Side-chain replacements in a minibinder against a Dorea formicigenerans C_GCAxxG_C_C family protein

The surface covered by the binder was a group of target helices flanked by loops, with nonpolar side chains lying among acidic and basic ones. It belonged to a C_GCAxxG_C_C family protein from Dorea formicigenerans, and the binder was a 69-residue chain with two helices. Nothing was measured experimentally; all structures and binding effects were computational predictions.

Target sequence: MTYYKGKGMNCAETTLLAANEAWNLEIPEDSIKLMGGFGGGMGSGNVCGAISGGIAALSYRFVKETGHKSPELMKYVKEYVLSVQKEMGSINCRDLHIQYATAEEKCYPTIEQIVKILDQIYKAACYELNNDNILKDAP

Starting binder sequence: QYGPDDPPNDYGDYQLAAAVAILELRRRWDRRGGDPDSPEFRRELRRAVREAIERARRAARARRRARAQ

Co-folded model of the target and the binder:
């Protein structure tokens, strides 16, 4: 992880790395490269990289086989995206920058709020999905 | 807040430090049974985030000085 320091990480990379560290996900270092293209709203001002990086963290934690076979996870991904839309007015990097960025704080307030929402979603998913899995293993 | 002298290549380091601080403080707060909507949590969060960013800025400066030698 330390080789990323001072190299201009984008917000998708930073969000995935933060979740990896704080939730002890053990995502392999080389897998962070998958986020490289999500910066700047996928290079187009579209979906914010903090959202994309958060979805990648949720996927790594909760996808069992494939996304299609993980409908409970997809429910929480949907709730995450819709909560950001509701609380912040947009999920798109361009709009969030216009609404929330300042010369003093840059995009910091945007990332702070998106990460708070991500954490709420993660905790709800852990409660529902982990408890169900543990209970179903009894013979 | 970081200033105009912070190189853009270090901004991701500050964002990472802030995001980690948010996630870790929230986990610690919940273990204590604290209300995440309380004014106390908001104050602690702002302080923890500010301190995490300042630590990252100091670390970034130290790395730049080491490279210059």
């Amino acid at each position: 992880m330390t080789y990323y320091k001072g190299k201009g990480m984008n917000c998708a990379e930073t969000t995935l790395l933060a979740a990896n560290e704080a939730w002890n996900l053990e995502i392999p270092e080389d897998s962070i490269k998958l986020m490289g293209g999500f910066g700047g709203g996928m290079g187009s001002g579209n979906v914010c990289g903090a959202i994309s990086g958060g979805i990648a963290a949720l996927s790594y934690r909760f996808v069992k086989e494939t996304g299609h076979k993980s409908p409970e996870l997809m429910k929480y991904v949907k709730e995450y995206v819709l909560s950001v839309q509701k609380e912040m007015g947009s999920i798109n990097c361009r709009d969030l920058h216009i609404q929330y960025a300042t010369a003093e704080e840059k995009c910091y307030p945007t990332i702070e709020q998106i990460v708070k929402i991500l954490d709420q979603i993660y905790k709800a998913a852990c409660y529902e999905l982990n408890n169900d899995n543990i209970l179903k293993d009894a013979p | 807040q970081y200033g105009p002298d912070d190189p853009p290549n270090d901004y991701g380091d500050y964002q990472l430090a802030a995001a980690v601080a948010i996630l870790e403080l929230r986990r610690r707060w919940d273990r204590r049974g604290g209300d995440p909507d309380s004014p106390e949590f908001r104050r602690e969060l702002r302080r923890a985030v500010r301190e995490a960013i300042e630590r990252a800025r100091r670390a970034a400066r130290a790395r730049r000085r080491a490279r210059a030698q």

The binder's first helix ran from the target loop at Lys5 to Met9, across target Ala18 and Val115, to Asp119 and Lys123. Its second helix added contacts with target Lys5, Tyr108 and Lys116. Each candidate was made from the running best, initially this starting design.

Candidate 1 combined L16V, R26V and R63V. Binder Leu16 had nestled among target Met9, Thr14, Leu17 and Ala18, Arg26 had formed a salt bridge with target Asp119, and Arg63 had rested on target Lys5. For this variant, predicted affinity fell relative to the running best. No reliable binding arrangement emerged. Valine was probably too short to preserve those contacts, though the three effects could not be separated.

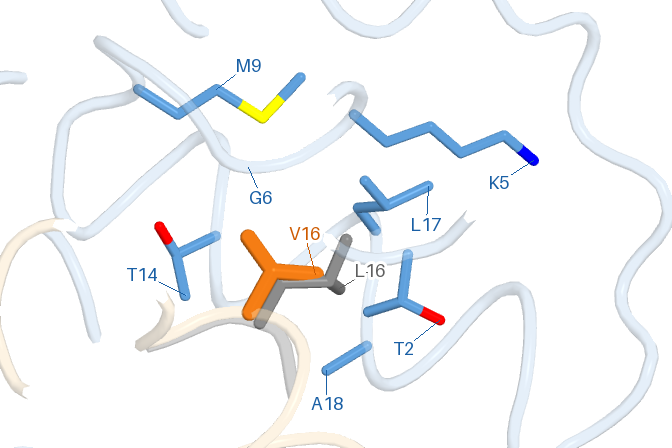
L16V near target Met9, Thr14, Leu17 and Ala18, with the old side chain gray, the new one orange and target residues blue. In every panel, a dashed line is a polar contact in that particular model; only those that persist from model to model count as bonds in the text.

Candidate 2 carried Q1F, L16E and A18S. Binder Gln1 had grazed target Glu104 and Glu105, Leu16 had filled its largely nonpolar site, and Ala18 had met target Tyr108. The set yielded a binder predicted to grip far less firmly than the running best. Its placement was uncertain. Burying a charge at position 16 was a plausible cause, but was not tested alone.

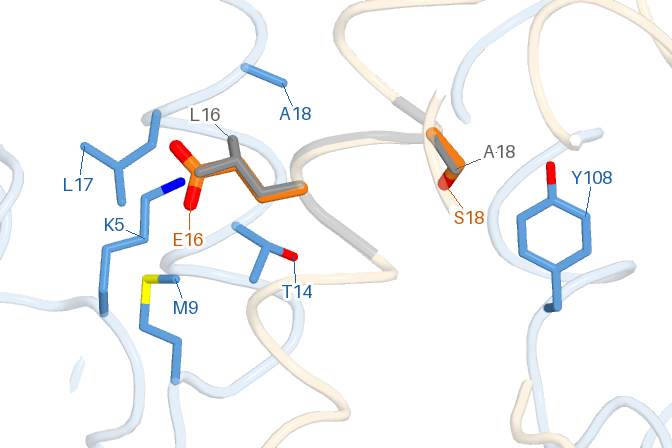
L16E and A18S overlaid on the earlier pose, with target Met9, Thr14, Leu17, Ala18 and Tyr108.

Candidate 3 was D10Y, early in the first helix, where binder Asp10 had only brushed target Gly6. With D10Y included, the binder was expected to underperform the running best badly. It could not be placed with confidence, which so slight a contact did not explain. Aspartate often stabilizes the beginning of a helix and may have done so here.

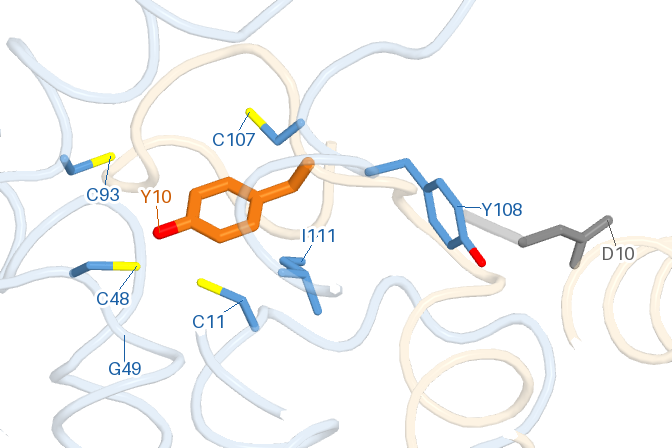
D10Y overlaid on the earlier pose, with target Cys11, Cys107, Tyr108 and Ile111.

Candidate 4 joined D10L, V49M and R63W. Binder Asp10 had lain at the edge of target Gly6, while Val49 and Arg63 on the second helix had touched target Tyr108 and Lys5, respectively. Computed affinity fell far below that of the running best. There was no dependable complex to inspect. Losing the aspartate again, or adding bulk at either second-helix contact, could have been responsible.

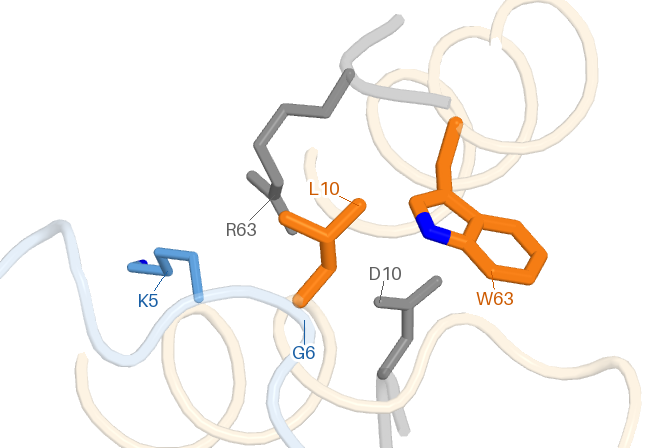
R63W and D10L overlaid on the earlier pose, with target Lys5 and Gly6.

Candidate 5 was N9E. Binder Asn9 had lain against target Lys7 and Gly8, hydrogen bonding to both, backbone to backbone. The replacement yielded a binder modelled to hold about as firmly as the running best. Glu9 kept the bond to Gly8, suggesting that this main-chain pairing depended little on the side chain.

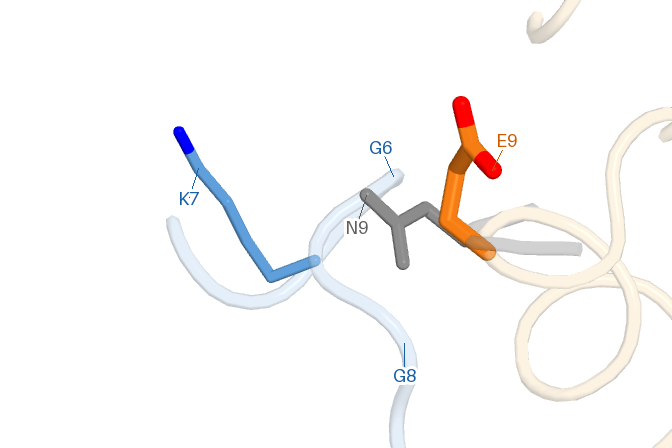
N9E beside target Gly6, Lys7 and Gly8.

Candidate 6 combined Q1M, N9E and A62E. Binder Gln1 had skimmed target Glu104 and Glu105, Asn9 had paired with target Lys7 and Gly8, and Ala62 had lacked a steady partner. With these included, the binder was predicted to track the running best closely. Met1 reached target Tyr108 and binder Arg46 formed a salt bridge with target Glu112, but Val49 left Tyr108 and Glu9 bonded only to Gly8. Gains and losses may have cancelled.

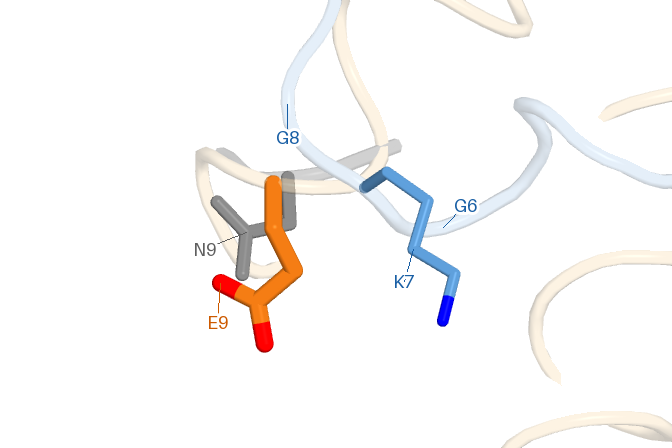
N9E in the combined variant, with target Gly6, Lys7 and Gly8.

Candidate 7 was Q1H, at the binder terminus lying loosely by target Glu104 and Glu105. Predicted affinity stayed about level with the running best. His1 made only glancing contact with target Glu104 and Tyr108, apparently too little to anchor the terminus.

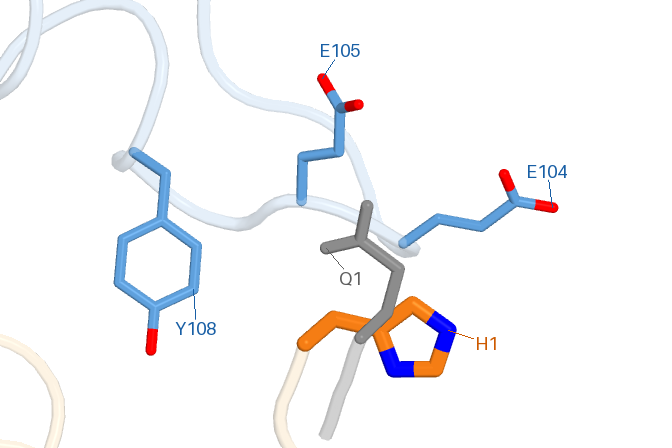
Q1H near target Glu104, Glu105 and Tyr108.

Candidate 8 was V49R, replacing a binder valine that had leaned on target Tyr108. It yielded a binder expected to grip much less firmly than the running best. No trustworthy pose was obtained. Other variants had lost this contact harmlessly, so the likelier problem was fitting a long, charged side chain into a compact nonpolar position.

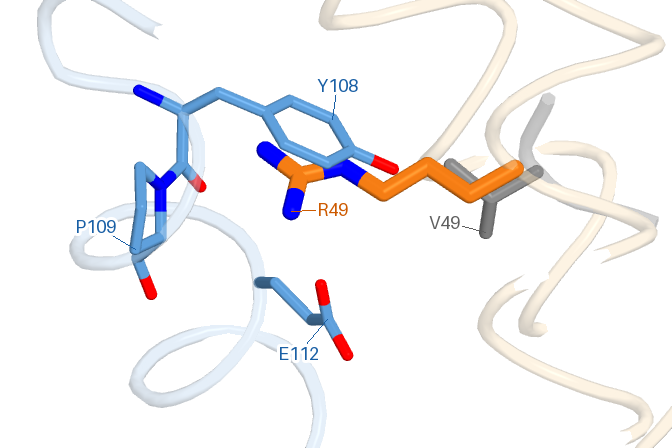
V49R overlaid on the earlier pose, with target Tyr108, Pro109 and Glu112.

Candidate 9 was V20K, where binder Val20 on the first helix had contacted target Ala18 and Glu21. With V20K present, predicted binding stayed close to that of the running best, still the starting design. Lys20 kept both contacts and added a salt bridge to Glu21. The cost of restraining and partly burying lysine may have offset that attraction.

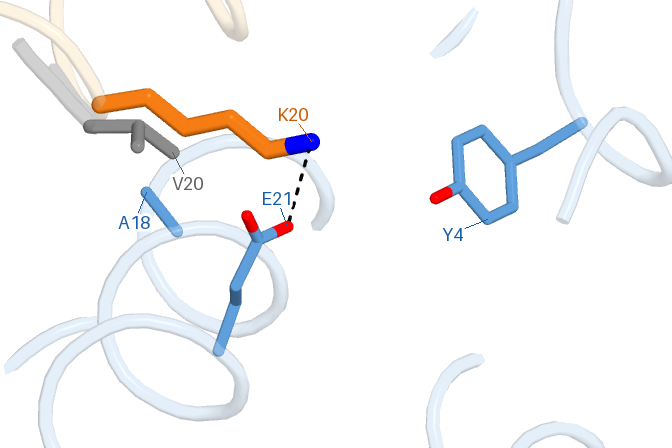
V20K with target Tyr4, Ala18 and Glu21.

Candidate 10 was E24K, one helical turn farther along, where binder Glu24 had sat close to the equally negative target Glu21. For this variant, predicted affinity rose sharply, and it became the running best. Lys24 formed a salt bridge with Glu21 and lay against both it and target Ala22, while binder Leu23 gained contact with target Ala19. Unlike V20K, this replacement removed a repulsion as well as adding an attraction, which probably explained the difference.

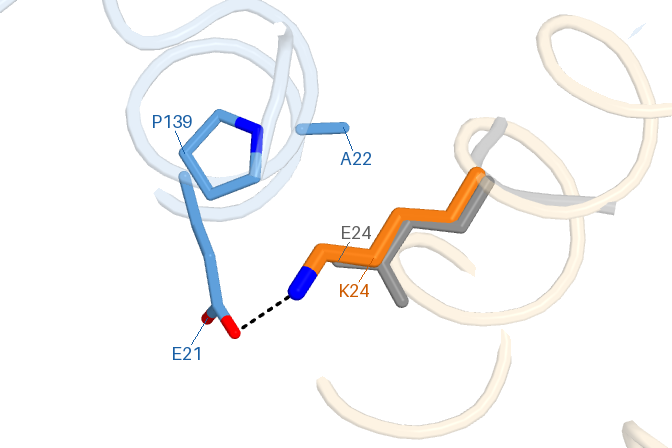
E24K with target Glu21, Ala22 and Pro139.

Candidate 11 was Y2F, in the binder's opening loop, where Tyr2 now only grazed target Tyr108. It yielded a binder computed to grip about as firmly as the running best. Phe2 settled against target Lys106 and Tyr108, while binder Leu23 lost target Trp23. The tyrosine hydroxyl seemed dispensable, but its removal offered no advantage and was not kept.

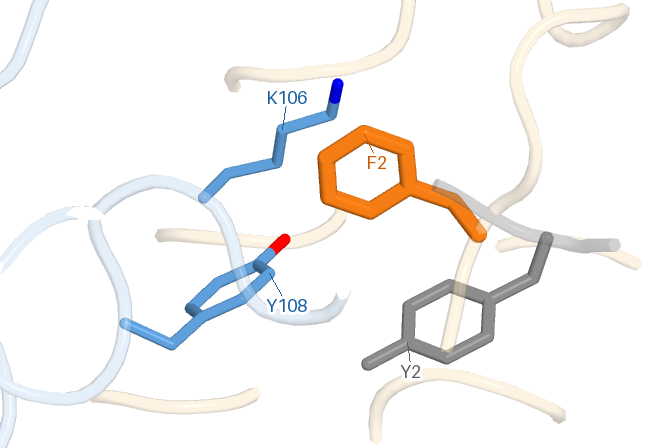
Y2F beside target Lys106 and Tyr108.

Candidate 12 was Q15M, where binder Gln15 had rested on target Thr14. With Q15M included, the binder was expected to match the running best closely, and the running best was unchanged. Met15 touched the same threonine, suggesting that either of these similarly sized side chains could fill the space.

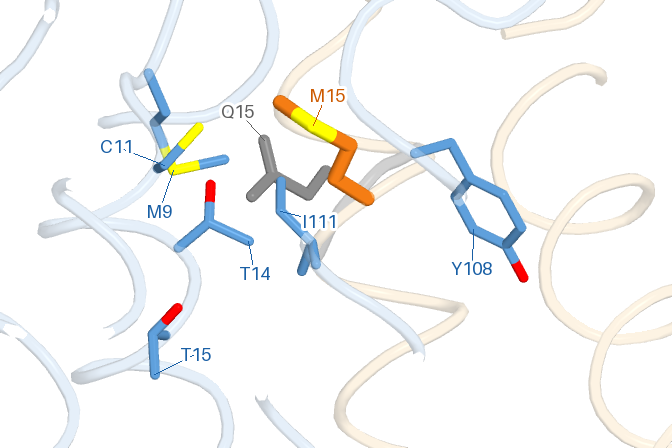
Q15M with target Met9, Thr14, Tyr108 and Ile111.

Candidate 13 repeated Q15M alongside P36L and L45Q. Binder Gln15 had touched target Thr14, whereas Pro36 in the connecting loop and Leu45 on the second helix had no steady contacts in the running best. Predicted affinity rose, and all three replacements were carried forward. Met15 met target Cys107, Leu36 brushed target Lys123, and Gln45 hydrogen bonded to target Glu112. Giving that carboxylate a polar partner was a plausible benefit, but only Q15M had been tried alone, so no single replacement could be credited.

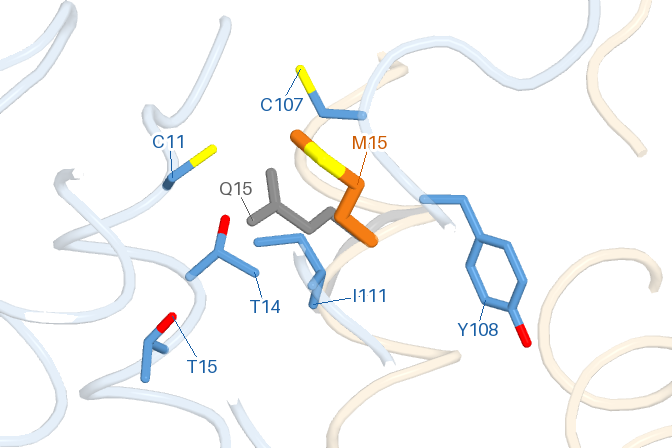
Q15M with target Thr14, Cys107, Tyr108 and Ile111.

Candidate 14 carried G12K, D30V and R31F. Binder Gly12 had lightly touched target Met9 and Thr14, Asp30 had formed a salt bridge with target Lys123 while sitting near the like-charged Asp119, and Arg31 had skimmed target Leu135 and Asp137. The set yielded a far weaker predicted grip than the running best. Lys12 pressed against Met9, Val30 touched Lys123 without the charge pairing, and Phe31 had no steady partner. Binder Asn9 also lost its backbone bond to target Gly8. Crowding at position 12 and the missing salt bridge were both possible causes.

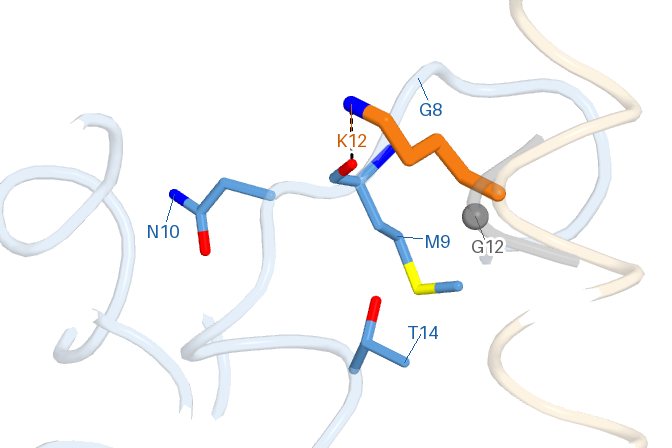
G12K near target Gly8, Met9, Asn10 and Thr14.

Candidate 15 was V20D, at the binder valine lying against target Ala18 and Glu21. With V20D included, the binder was predicted to underperform the running best. It adopted a different pose, with Asp20 near another acid, target Glu112. Since lysine had been tolerated here, repulsion from Glu21 in the original pose seemed a likelier cause than polarity alone.

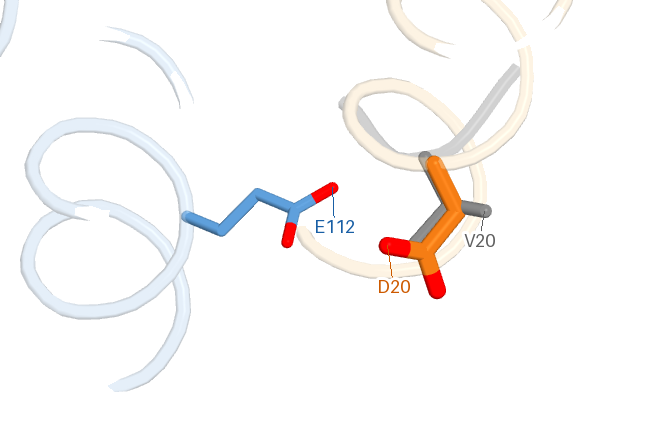
V20D with the two binders superimposed, near target Glu112.

Candidate 16 was R63E, late in the second helix, where binder Arg63 had lain along target Lys5. Modelled affinity fell steeply relative to the running best. Glu63 made no lasting contact, and binder Tyr2 lost target Glu105 and Lys106. An acid might have seemed a natural partner for lysine, but no salt bridge formed. Arginine's long reach may have mattered more, though the contacts did not fully explain the size of the loss.

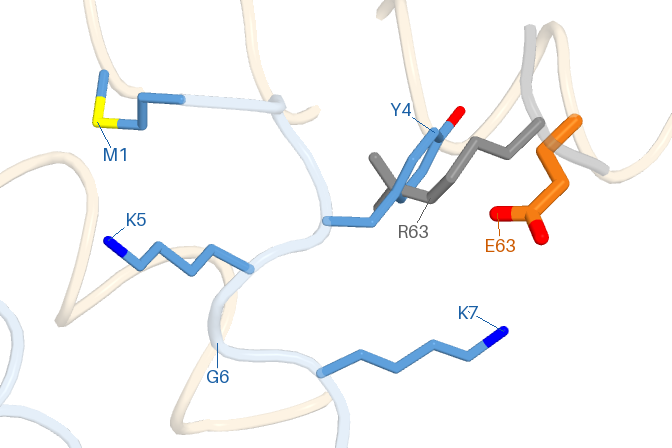
R63E with target Tyr4, Lys5, Gly6 and Lys7.

Candidate 17 was A19D. Binder Ala19, midway along the first helix, had made light contact with target Ala18, Ile111 and Val115. The replacement yielded a binder predicted to hold far less firmly than the running best. The pose changed, leaving Asp19 against Val115. This nonpolar patch probably could not compensate a carboxylate for the water it had to shed.

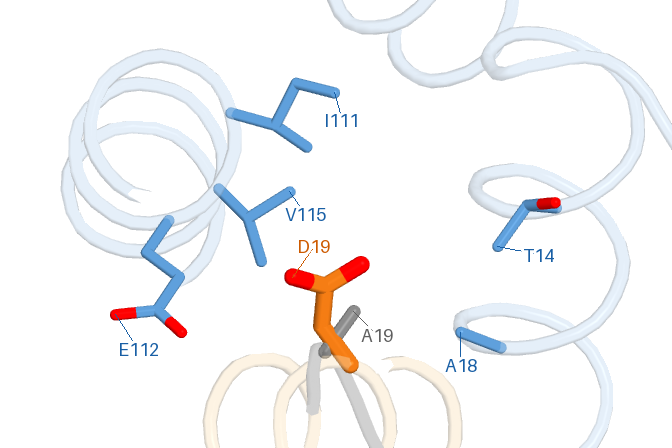
A19D with target Ala18, Ile111, Glu112 and Val115.

Candidate 18 was Q1F alone, where binder Gln1 now just reached target Tyr108. With Q1F included, the binder was expected to outbind the running best, and it took that place. Phe1 lay against target Glu105 and Tyr108. Binder Tyr2 gained target Glu104, Met15 gained Tyr108, and Asn9 recovered its backbone bond to target Lys7. A large hydrophobic ring may have secured the terminus better than histidine or methionine had in an earlier background. In candidate 2, the accompanying replacements had probably masked any benefit.

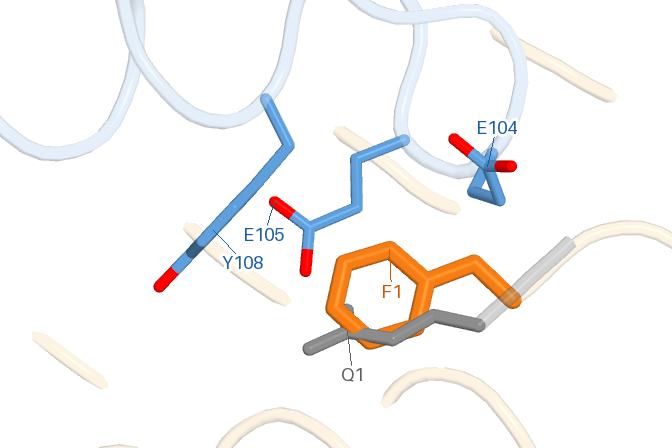
Q1F beside target Glu104, Glu105 and Tyr108.

Candidate 19 combined F1Q, N9E and K24R. Binder Phe1 had covered target Glu105 and Tyr108, Asn9 had paired with target Lys7 and Gly8, and Lys24 had bridged to target Glu21 beside Ala22. Predicted affinity dropped far below that of the running best. The binder shifted, and none of the new residues held a steady contact. Removing Phe1 likely contributed, and N9E had earlier been neutral, but whether arginine alone could stand in for Lys24 remained open.

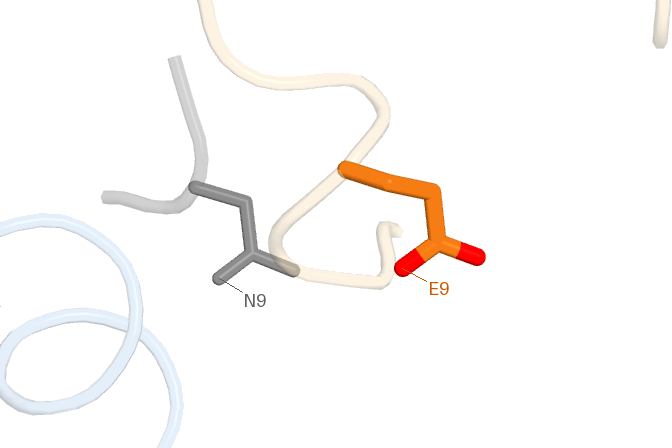
N9E with the two binders superimposed.

The best design overall was candidate 18, carrying Q1F, Q15M, E24K, P36L and L45Q. Its interface was modelled with confidence, and its predicted binding was far better than that of the start.

Final binder sequence: FYGPDDPPNDYGDYMLAAAVAILKLRRRWDRRGGDLDSPEFRREQRRAVREAIERARRAARARRRARAQ

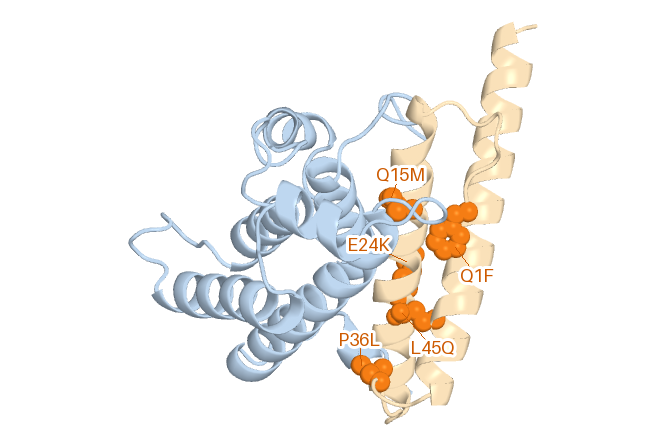
The whole final complex, with the target pale blue, the binder pale orange and side chains differing from the start as orange spheres.

The predictions favored a first helix with a nonpolar center: binder Leu16 against target Met9, Thr14, Leu17 and Ala18, a small alanine at 19, and Ile22 and Leu23, which were never varied, over target Val115. Around it they favored complementary polar groups, most clearly lysine at 24 facing target Glu21. Binder Arg26, Asp30 and Gln45 paired with target Asp119, Lys123 and Glu112, respectively, although none was tested alone. Near target Tyr108, the preferred binder had phenylalanine at 1 and a compact valine at 49. By the target's Lys5 loop it kept Asp10, Arg63 and a backbone pairing at 9.

Binder positions 2 and 15 tolerated side chains of similar size. The predictions disfavored acids at 19, 20, 24 and 63, arginine at 49 and tyrosine at 10. Less certainly, because those replacements came in groups, they also argued against shortening or charging Leu16 and against enlarging Gly12.